A binder for this site has to cover hydrophobic side chains spread across beta strands while satisfying the polar side chains and backbone groups among them. The target is the ATP synthase F1 complex delta/epsilon subunit N-terminal domain-containing protein from Termititenax, and the binder is a 122-residue nanobody.

Target sequence: MKCTLVSATEQQIETEITGIFVQAVNGELGVLTGHQPLIAKLKDNSAVRLETAAPAPKIYTVGANSFLQFAGGAAVILTQSFALKVQ

Starting binder: QVQLVESGGGLVQAGGSLRLSCAASGSISSYYFKGWYRQAPGKQRELVAVILIFGYRLYADSVEGRSTISSDNAKNTVYLQLSSLKPEDTAVYYCNALQNSPRNPLRSTRYWGQGTQVTVSS

Modelled complex:
């Protein structure tokens, strides 16, 4: 699946994602390919973990006013800011 | 290629209301989201409100309860109704839409309008 992260000034497209794991305000949740549609509000300054077939996941930190939409087989993360966590 | 044009900004007294319009040059009904950002002088542009692909509406904490986003897909237009306006709502308001292609993993196209000024006097 595809995940697009957007802020007011930037966007990033991540492809071939097998799982998306986020810190929603009511607890951690994961989205796999084929998951039913959902929308979740994310905790401020929380981690978004994107898994692929590769062993190392990509991890982003998202800032304030962050939301995950999963619909139509694709994910969008709306946020005030995001940054890839350097490993 | 879609163009977005905002209108409806202006000068308004605190406590007043405005309705902003964003006219698109083509259909955006199938876009992943469409909505509004704003930028006050000396601040970063911030989310105000968006309509998601299934018609869900999301609002920034700063405007929740004081704004309503809606759309008229037949007119390719997105509206933002602002009420109980405060001086801190003074900003340029920008229309924004994200076109995402599920079949093309390399494409997500983001469109911005030119902005419309809202000024709230005390």
């Amino acid at each position: 699946m595809k995940c697009t992260l957007v802020s007011a000034t930037e966007q990033q497209i991540e492809t071939e994602i097998t799982g998306i794991f986020v810190q929603a305000v009511n607890g951690e949740l994961g989205v796999l390919t084929g998951h039913q549609p959902l929308i979740a509000k994310l905790k401020d300054n929380s981690a978004v973990r994107l898994e692929t077939a590769a062993p190392a996941p990509k991890i982003y930190t998202v800032g304030a006013n962050s939301f995950l939409q999963f619909a139509g087989g694709a994910a969008v993360i709306l946020t005030q800011s995001f940054a890839l966590k350097v490993q | 290629q879609v163009q977005l044009v905002e209108s409806g900004g202006g000068l308004v007294q605190a406590g007043g209301s405005l309705r902003l319009s964003c006219a698109a040059s083509g259909s955006i009904s199938s876009y992943y989201f469409k909505g509004w950002y704003r930028q006050a002088p000396g601040k970063q542009r911030e989310l105000v409100a968006v309509i998601l692909i299934f018609g869900y509406r999301l609002y920034a904490d700063s405007v929740e309860g004081r704004s309503t986003i809606s759309s008229d897909n037949a007119k390719n237009t997105v509206y933002l109704q602002l009420s109980s306006l405060k001086p801190e709502d003074t900003a340029v308001y920008y229309c924004n839409a994200l076109q995402n292609s599920p079949r093309n993993p390399l494409r997500s196209t983001r469109y911005w309008g030119q902005g419309t000024q809202v000024t709230v006097s005390s």

All structures and effects described here are computed predictions, unverified by measurement. Numbering runs sequentially along each chain, without an antibody scheme. Substitutions are always in the binder, and each trial modifies the best design so far, called the reference.

## Trial 1: I53L

In CDR2, I53 rests against target Q69 and shares a backbone hydrogen bond with it. With leucine here, the predicted hold is neither tighter nor looser. Both interactions survive, which probably explains the tie, and the reference stays.

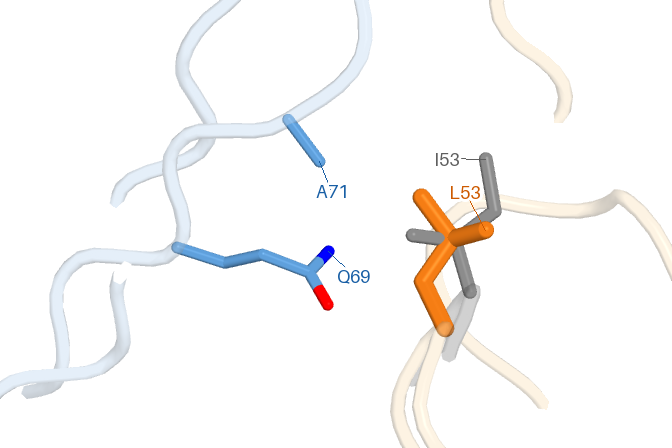
I53L beside target Q69 and A71, with the old side chain gray, the new one orange and target residues blue. Here and below, any dashes link polar atoms that lie close in one sampled model; the description keeps to bonds found in a majority of the models.

## Trial 2: Y32V, S101I, L106W

Y32 in CDR1 covers target A74 and V76 and makes a backbone hydrogen bond to Q69. In CDR3, S101 and L106 graze target K2 and I13, respectively. This form is predicted to grip about as tightly and is not kept. V32 retains the bond but loses the packing, while I101 gains a backbone bond to K2, so gains and losses may cancel.

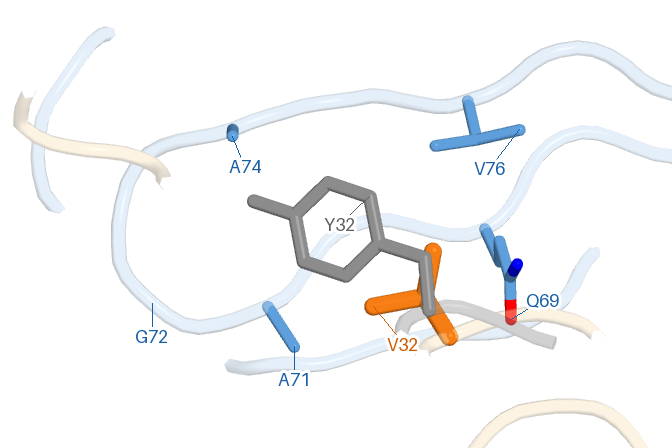
Y32V with target Q69, A71, A74 and V76.

## Trial 3: S108R

S108 in CDR3 hydrogen-bonds to target T4 and, through backbone, to Q11. Arginine lowers predicted affinity and is dropped. The variant cannot be placed reliably on the target, so loss of the serine's bond is only a possible cause.

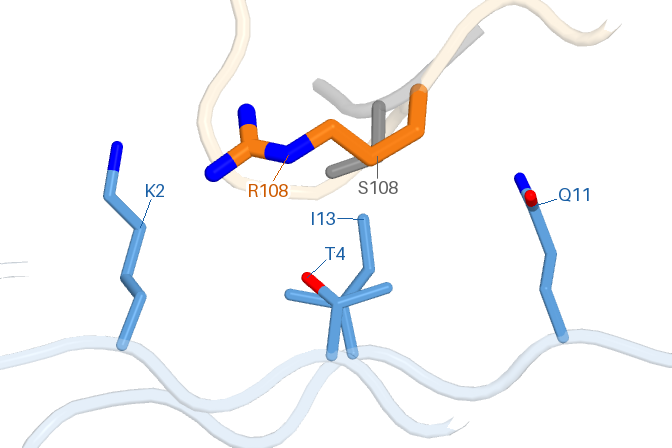
S108R with target K2, T4, Q11 and I13.

## Trial 4: Y56R, L98P, P105L

Y56 in CDR2 lies against target I39. In CDR3, L98 meets target V76, and P105 skims K2, I13 and T15. The modelled hold becomes far looser, with no trustworthy arrangement of the complex. Proline at 98 could distort the base of CDR3, although the substitutions cannot be judged separately.

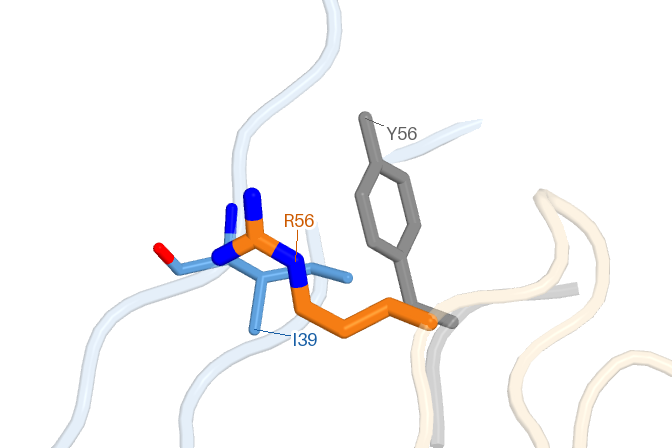
Y56R near target I39, with the variant laid onto the reference's pose.

## Trial 5: F33L, L52F, L106D

F33 in CDR1 covers target V6, V76 and L78, L52 in CDR2 contacts target I39 and Q69, and L106 hardly reaches I13. This form is predicted to grip more tightly and becomes the reference.

F52 keeps the leucine's partners and adds target F67 and L78. L33 gives up V6, D106 stays peripheral, and binder Y32 gains a hydrogen bond to the backbone of target A71. A broad ring bridging hydrophobic side chains is a plausible source of the gain, but this trial does not isolate it.

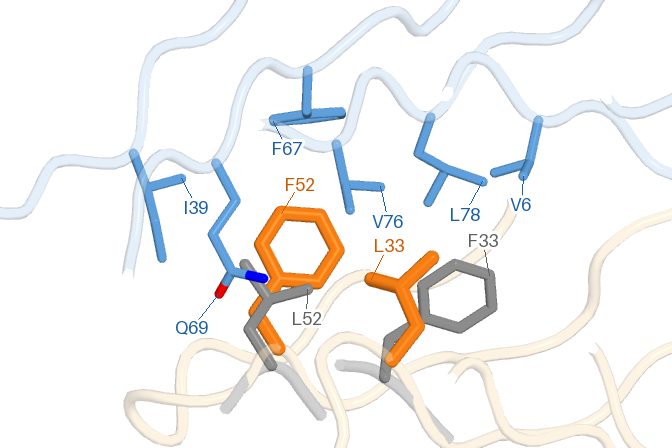
L52F and F33L with target V6, I39, F67, Q69, V76 and L78.

## Trial 6: I53L

In the new reference, I53 still has its packing and backbone bond with target Q69. This time leucine raises predicted affinity, and it is carried forward. L53 keeps only the bond, so the contacts do not explain the gain. Compare trial 1: the same substitution can fare differently once other positions change.

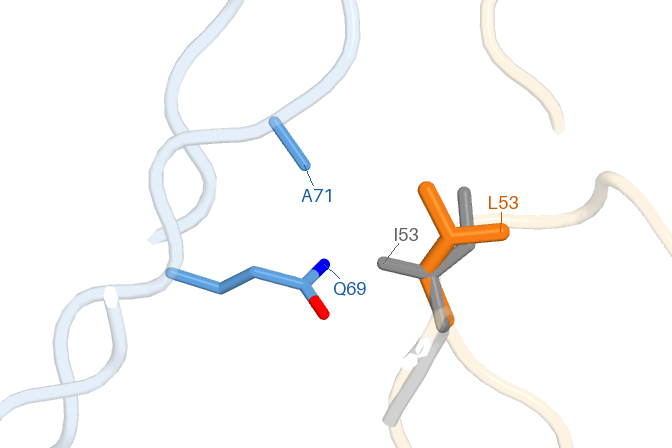
I53L with target Q69 and A71.

## Trial 7: V50T, L53F, Y56G

Within CDR2, V50 brushes target L78, L53 bonds to target Q69, and Y56 leans on target I39. The effect on the computed hold is a large loosening. T50 now sits against L78, but F53 loses the backbone bond and G56 scarcely reaches I39. Removing a side chain while enlarging a nearby one may unsettle the loop.

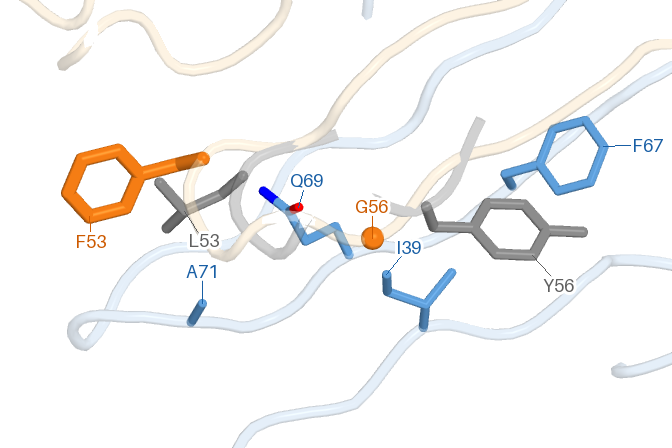
L53F and Y56G with target I39, F67, Q69 and A71.

## Trial 8: F52I, F54L, L98V

F52 spans target I39, F67, Q69 and L78, its CDR2 neighbor F54 covers P37 and A71, and L98 contacts T4 and V76. This form is expected to grip far less tightly. The binder shifts, with I52 keeping only Q69, L54 only A71, and V98 neither former partner. All the replacements are hydrophobic but smaller, suggesting that reach matters as well as greasiness.

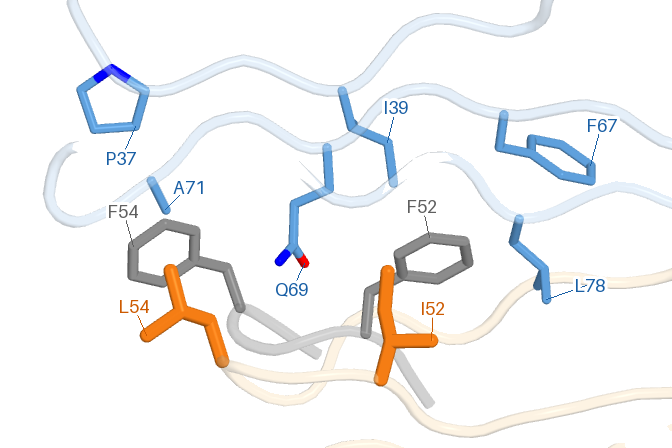
F52I and F54L with target P37, I39, F67, Q69, A71 and L78.

## Trial 9: R110Q

R110 in CDR3 lies along target V6 and hydrogen-bonds to the backbone of S7 and E10. Glutamine lowers predicted affinity. Q110 makes only glancing contacts, probably because it is too short to replace arginine as a donor to this loop's carbonyls.

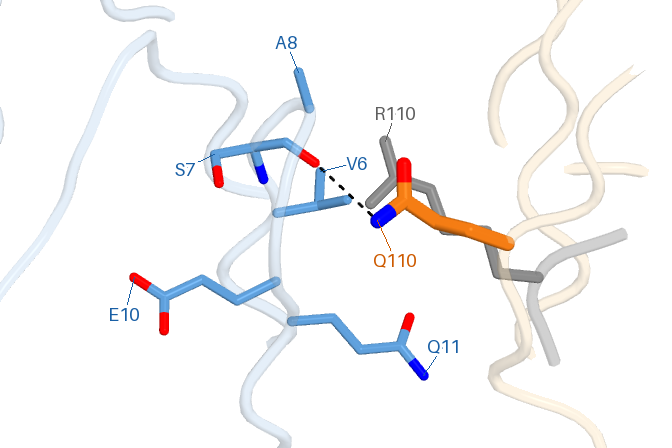
R110Q with target V6, S7, A8, E10 and Q11.

## Trial 10: L98I, S101Y, S108F

L98 contacts target T4 and V76, S101 grazes K2, and S108 bonds to T4 and Q11 while touching I13. The predicted hold turns far looser. Y101 gains a backbone bond to target K2, and F108 trades hydrogen bonds for packing against T4, V6, Q11 and I13. However, the binder moves, and its Y32, L33 and F52 lose target A74, V76 and L78, respectively. New local contacts seem to come at the expense of the hydrophobic center.

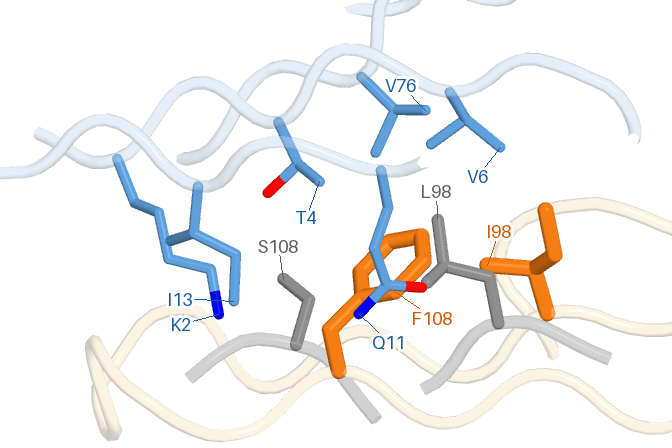
S108F and L98I with target T4, V6, Q11, I13 and V76.

## Trial 11: L33F, Y56R, L58E

L33 touches target V76, while Y56 and L58 in CDR2 meet target I39 and F67, respectively. This form grips more tightly in the prediction and becomes the reference.

The restored F33 covers V6, V76 and L78, now alongside F52, and binder L47 and V50 also settle against L78. R56 and E58 keep their predecessors' partners, presumably through the nonpolar stems of their charged side chains. Fuller hydrophobic coverage may outweigh some lost CDR3 contacts, though no single substitution can take the credit.

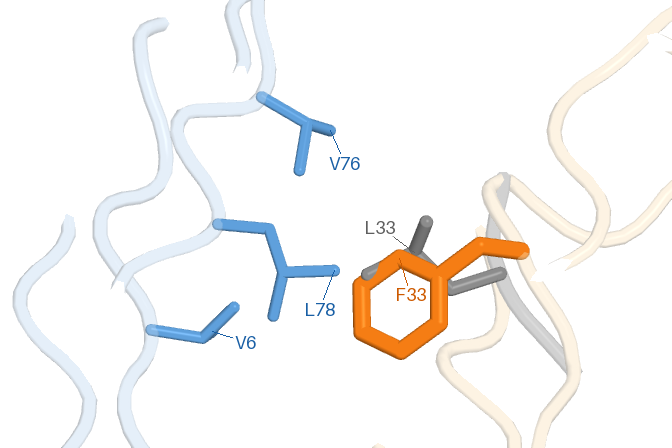
L33F with target V6, V76 and L78.

## Trial 12: S108K

S108 still bonds to target T4 and Q11. Lysine leaves predicted affinity about unchanged and is not adopted. K108 keeps the backbone bond to Q11 and loses the bond to T4. That bond therefore looks dispensable here, and length or positive charge alone cannot explain arginine's result in an earlier background.

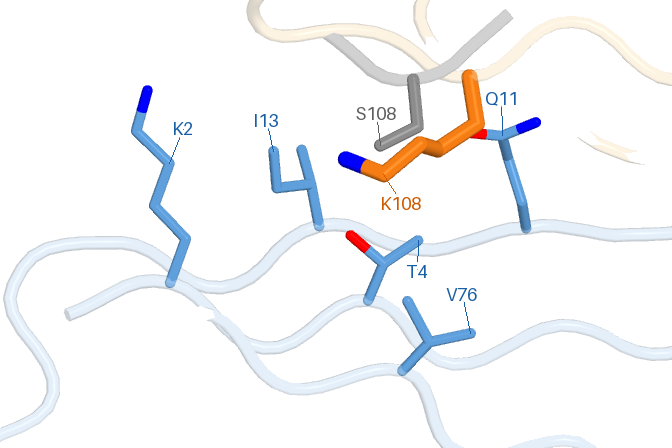
S108K with target K2, T4, Q11, I13 and V76.

## Trial 13: V50D, F52L, D106Y

V50 and F52 share target L78, with F52 also reaching I39, F67 and Q69, while D106 skims I13 and T15. The modelled hold is far looser, and no dependable placement emerges. Burying aspartate against a leucine while removing the adjacent ring is likely to be costly, but there are no contacts to confirm this.

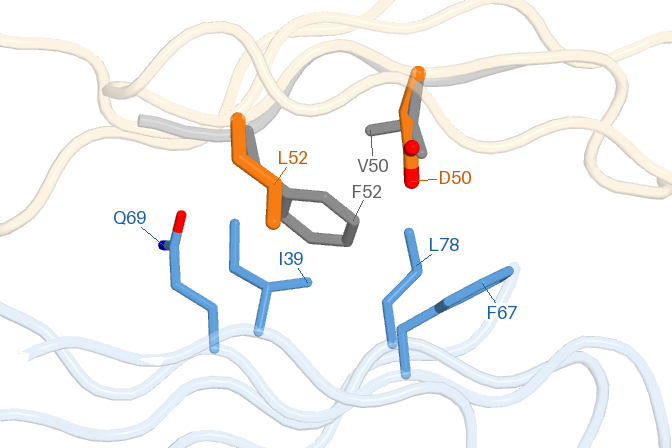
F52L and V50D, laid onto the reference's pose, with target I39, F67, Q69 and L78.

## Trial 14: Y32L

Y32 covers target A74 and V76 and has its backbone bond to Q69. The leucine form is predicted to grip about as tightly, so tyrosine stays. L32 loses A74 but keeps V76 and the bond. As in trial 2, the ring appears optional, perhaps because the backbone interaction persists without it.

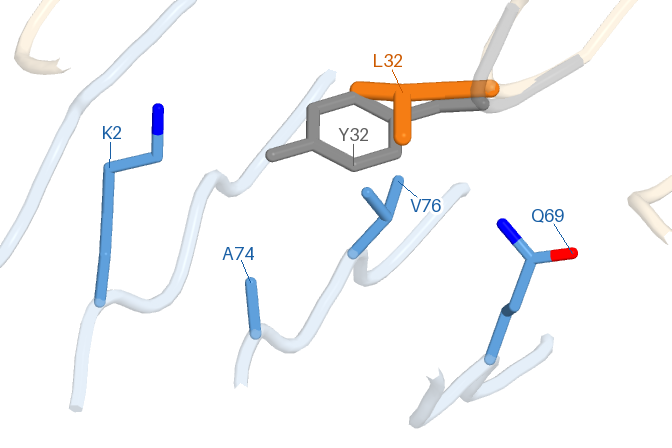
Y32L with target K2, Q69, A74 and V76.

## Trial 15: F52L

F52 bridges target I39, F67, Q69 and L78. Returning it to leucine lowers predicted affinity. L52 holds only I39, and this isolated change supports the inference from trial 5 that the ring's breadth is useful.

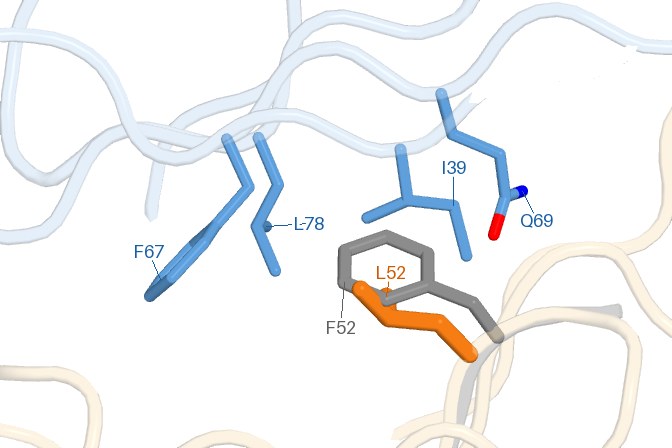
F52L with target I39, F67, Q69 and L78.

## Trial 16: Y32P, F33H, E58R

Y32 engages target Q69, A74 and V76, F33 covers V6, V76 and L78, and E58 rests on F67. The computed hold becomes far looser, and the binder's position is uncertain. Proline removes a backbone NH, histidine brings polarity to a hydrophobic patch, and arginine reverses a charge. Any of these could contribute.

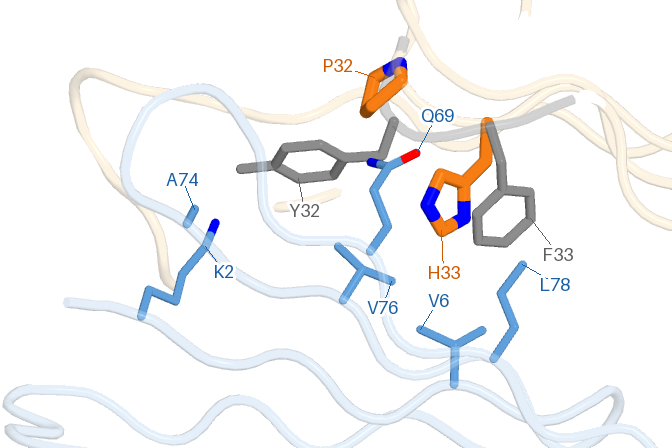
F33H and Y32P with target V6, Q69, A74, V76 and L78.

## What the target wants

The best design is the reference from trial 11, predicted to be far better than the start. It carries L52F, I53L, Y56R, L58E and L106D.

Final binder: QVQLVESGGGLVQAGGSLRLSCAASGSISSYYFKGWYRQAPGKQRELVAVIFLFGRREYADSVEGRSTISSDNAKNTVYLQLSSLKPEDTAVYYCNALQNSPRNPDRSTRYWGQGTQVTVSS

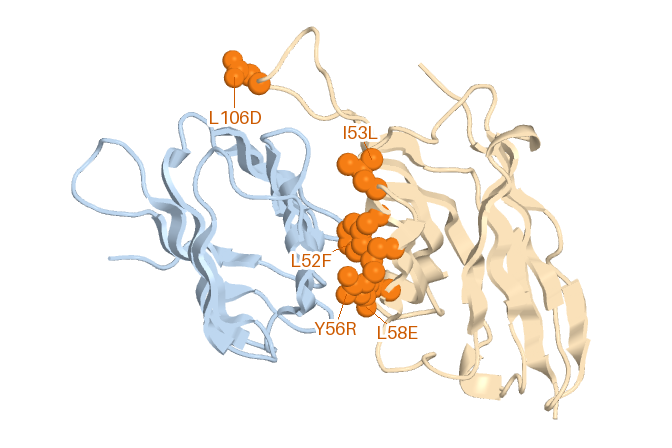
The final complex, with the target pale blue, the binder pale orange and side chains that differ from the start as orange spheres.

The predictions favor broad hydrophobic coverage of target V6, I39, F67, V76 and L78. Phenylalanine at binder position 52 has the most direct support, while F33, V50, F54 and L98 are supported by their contacts and by combined substitutions. Around this center, they favor leucine at 53, with its backbone bond to target Q69, and arginine at 110 to reach the target backbone at S7.

Binder positions 32 and 108 accept some replacements, and 56 and 58 can carry long charged side chains. The predictions disfavor shrinking 52 or 110. Less certainly, because these changes came in groups, they warn against proline at 32 or 98, polar residues at 33 or 50, glycine at 56, and bulky additions that gain local contacts while displacing the binder from the hydrophobic center.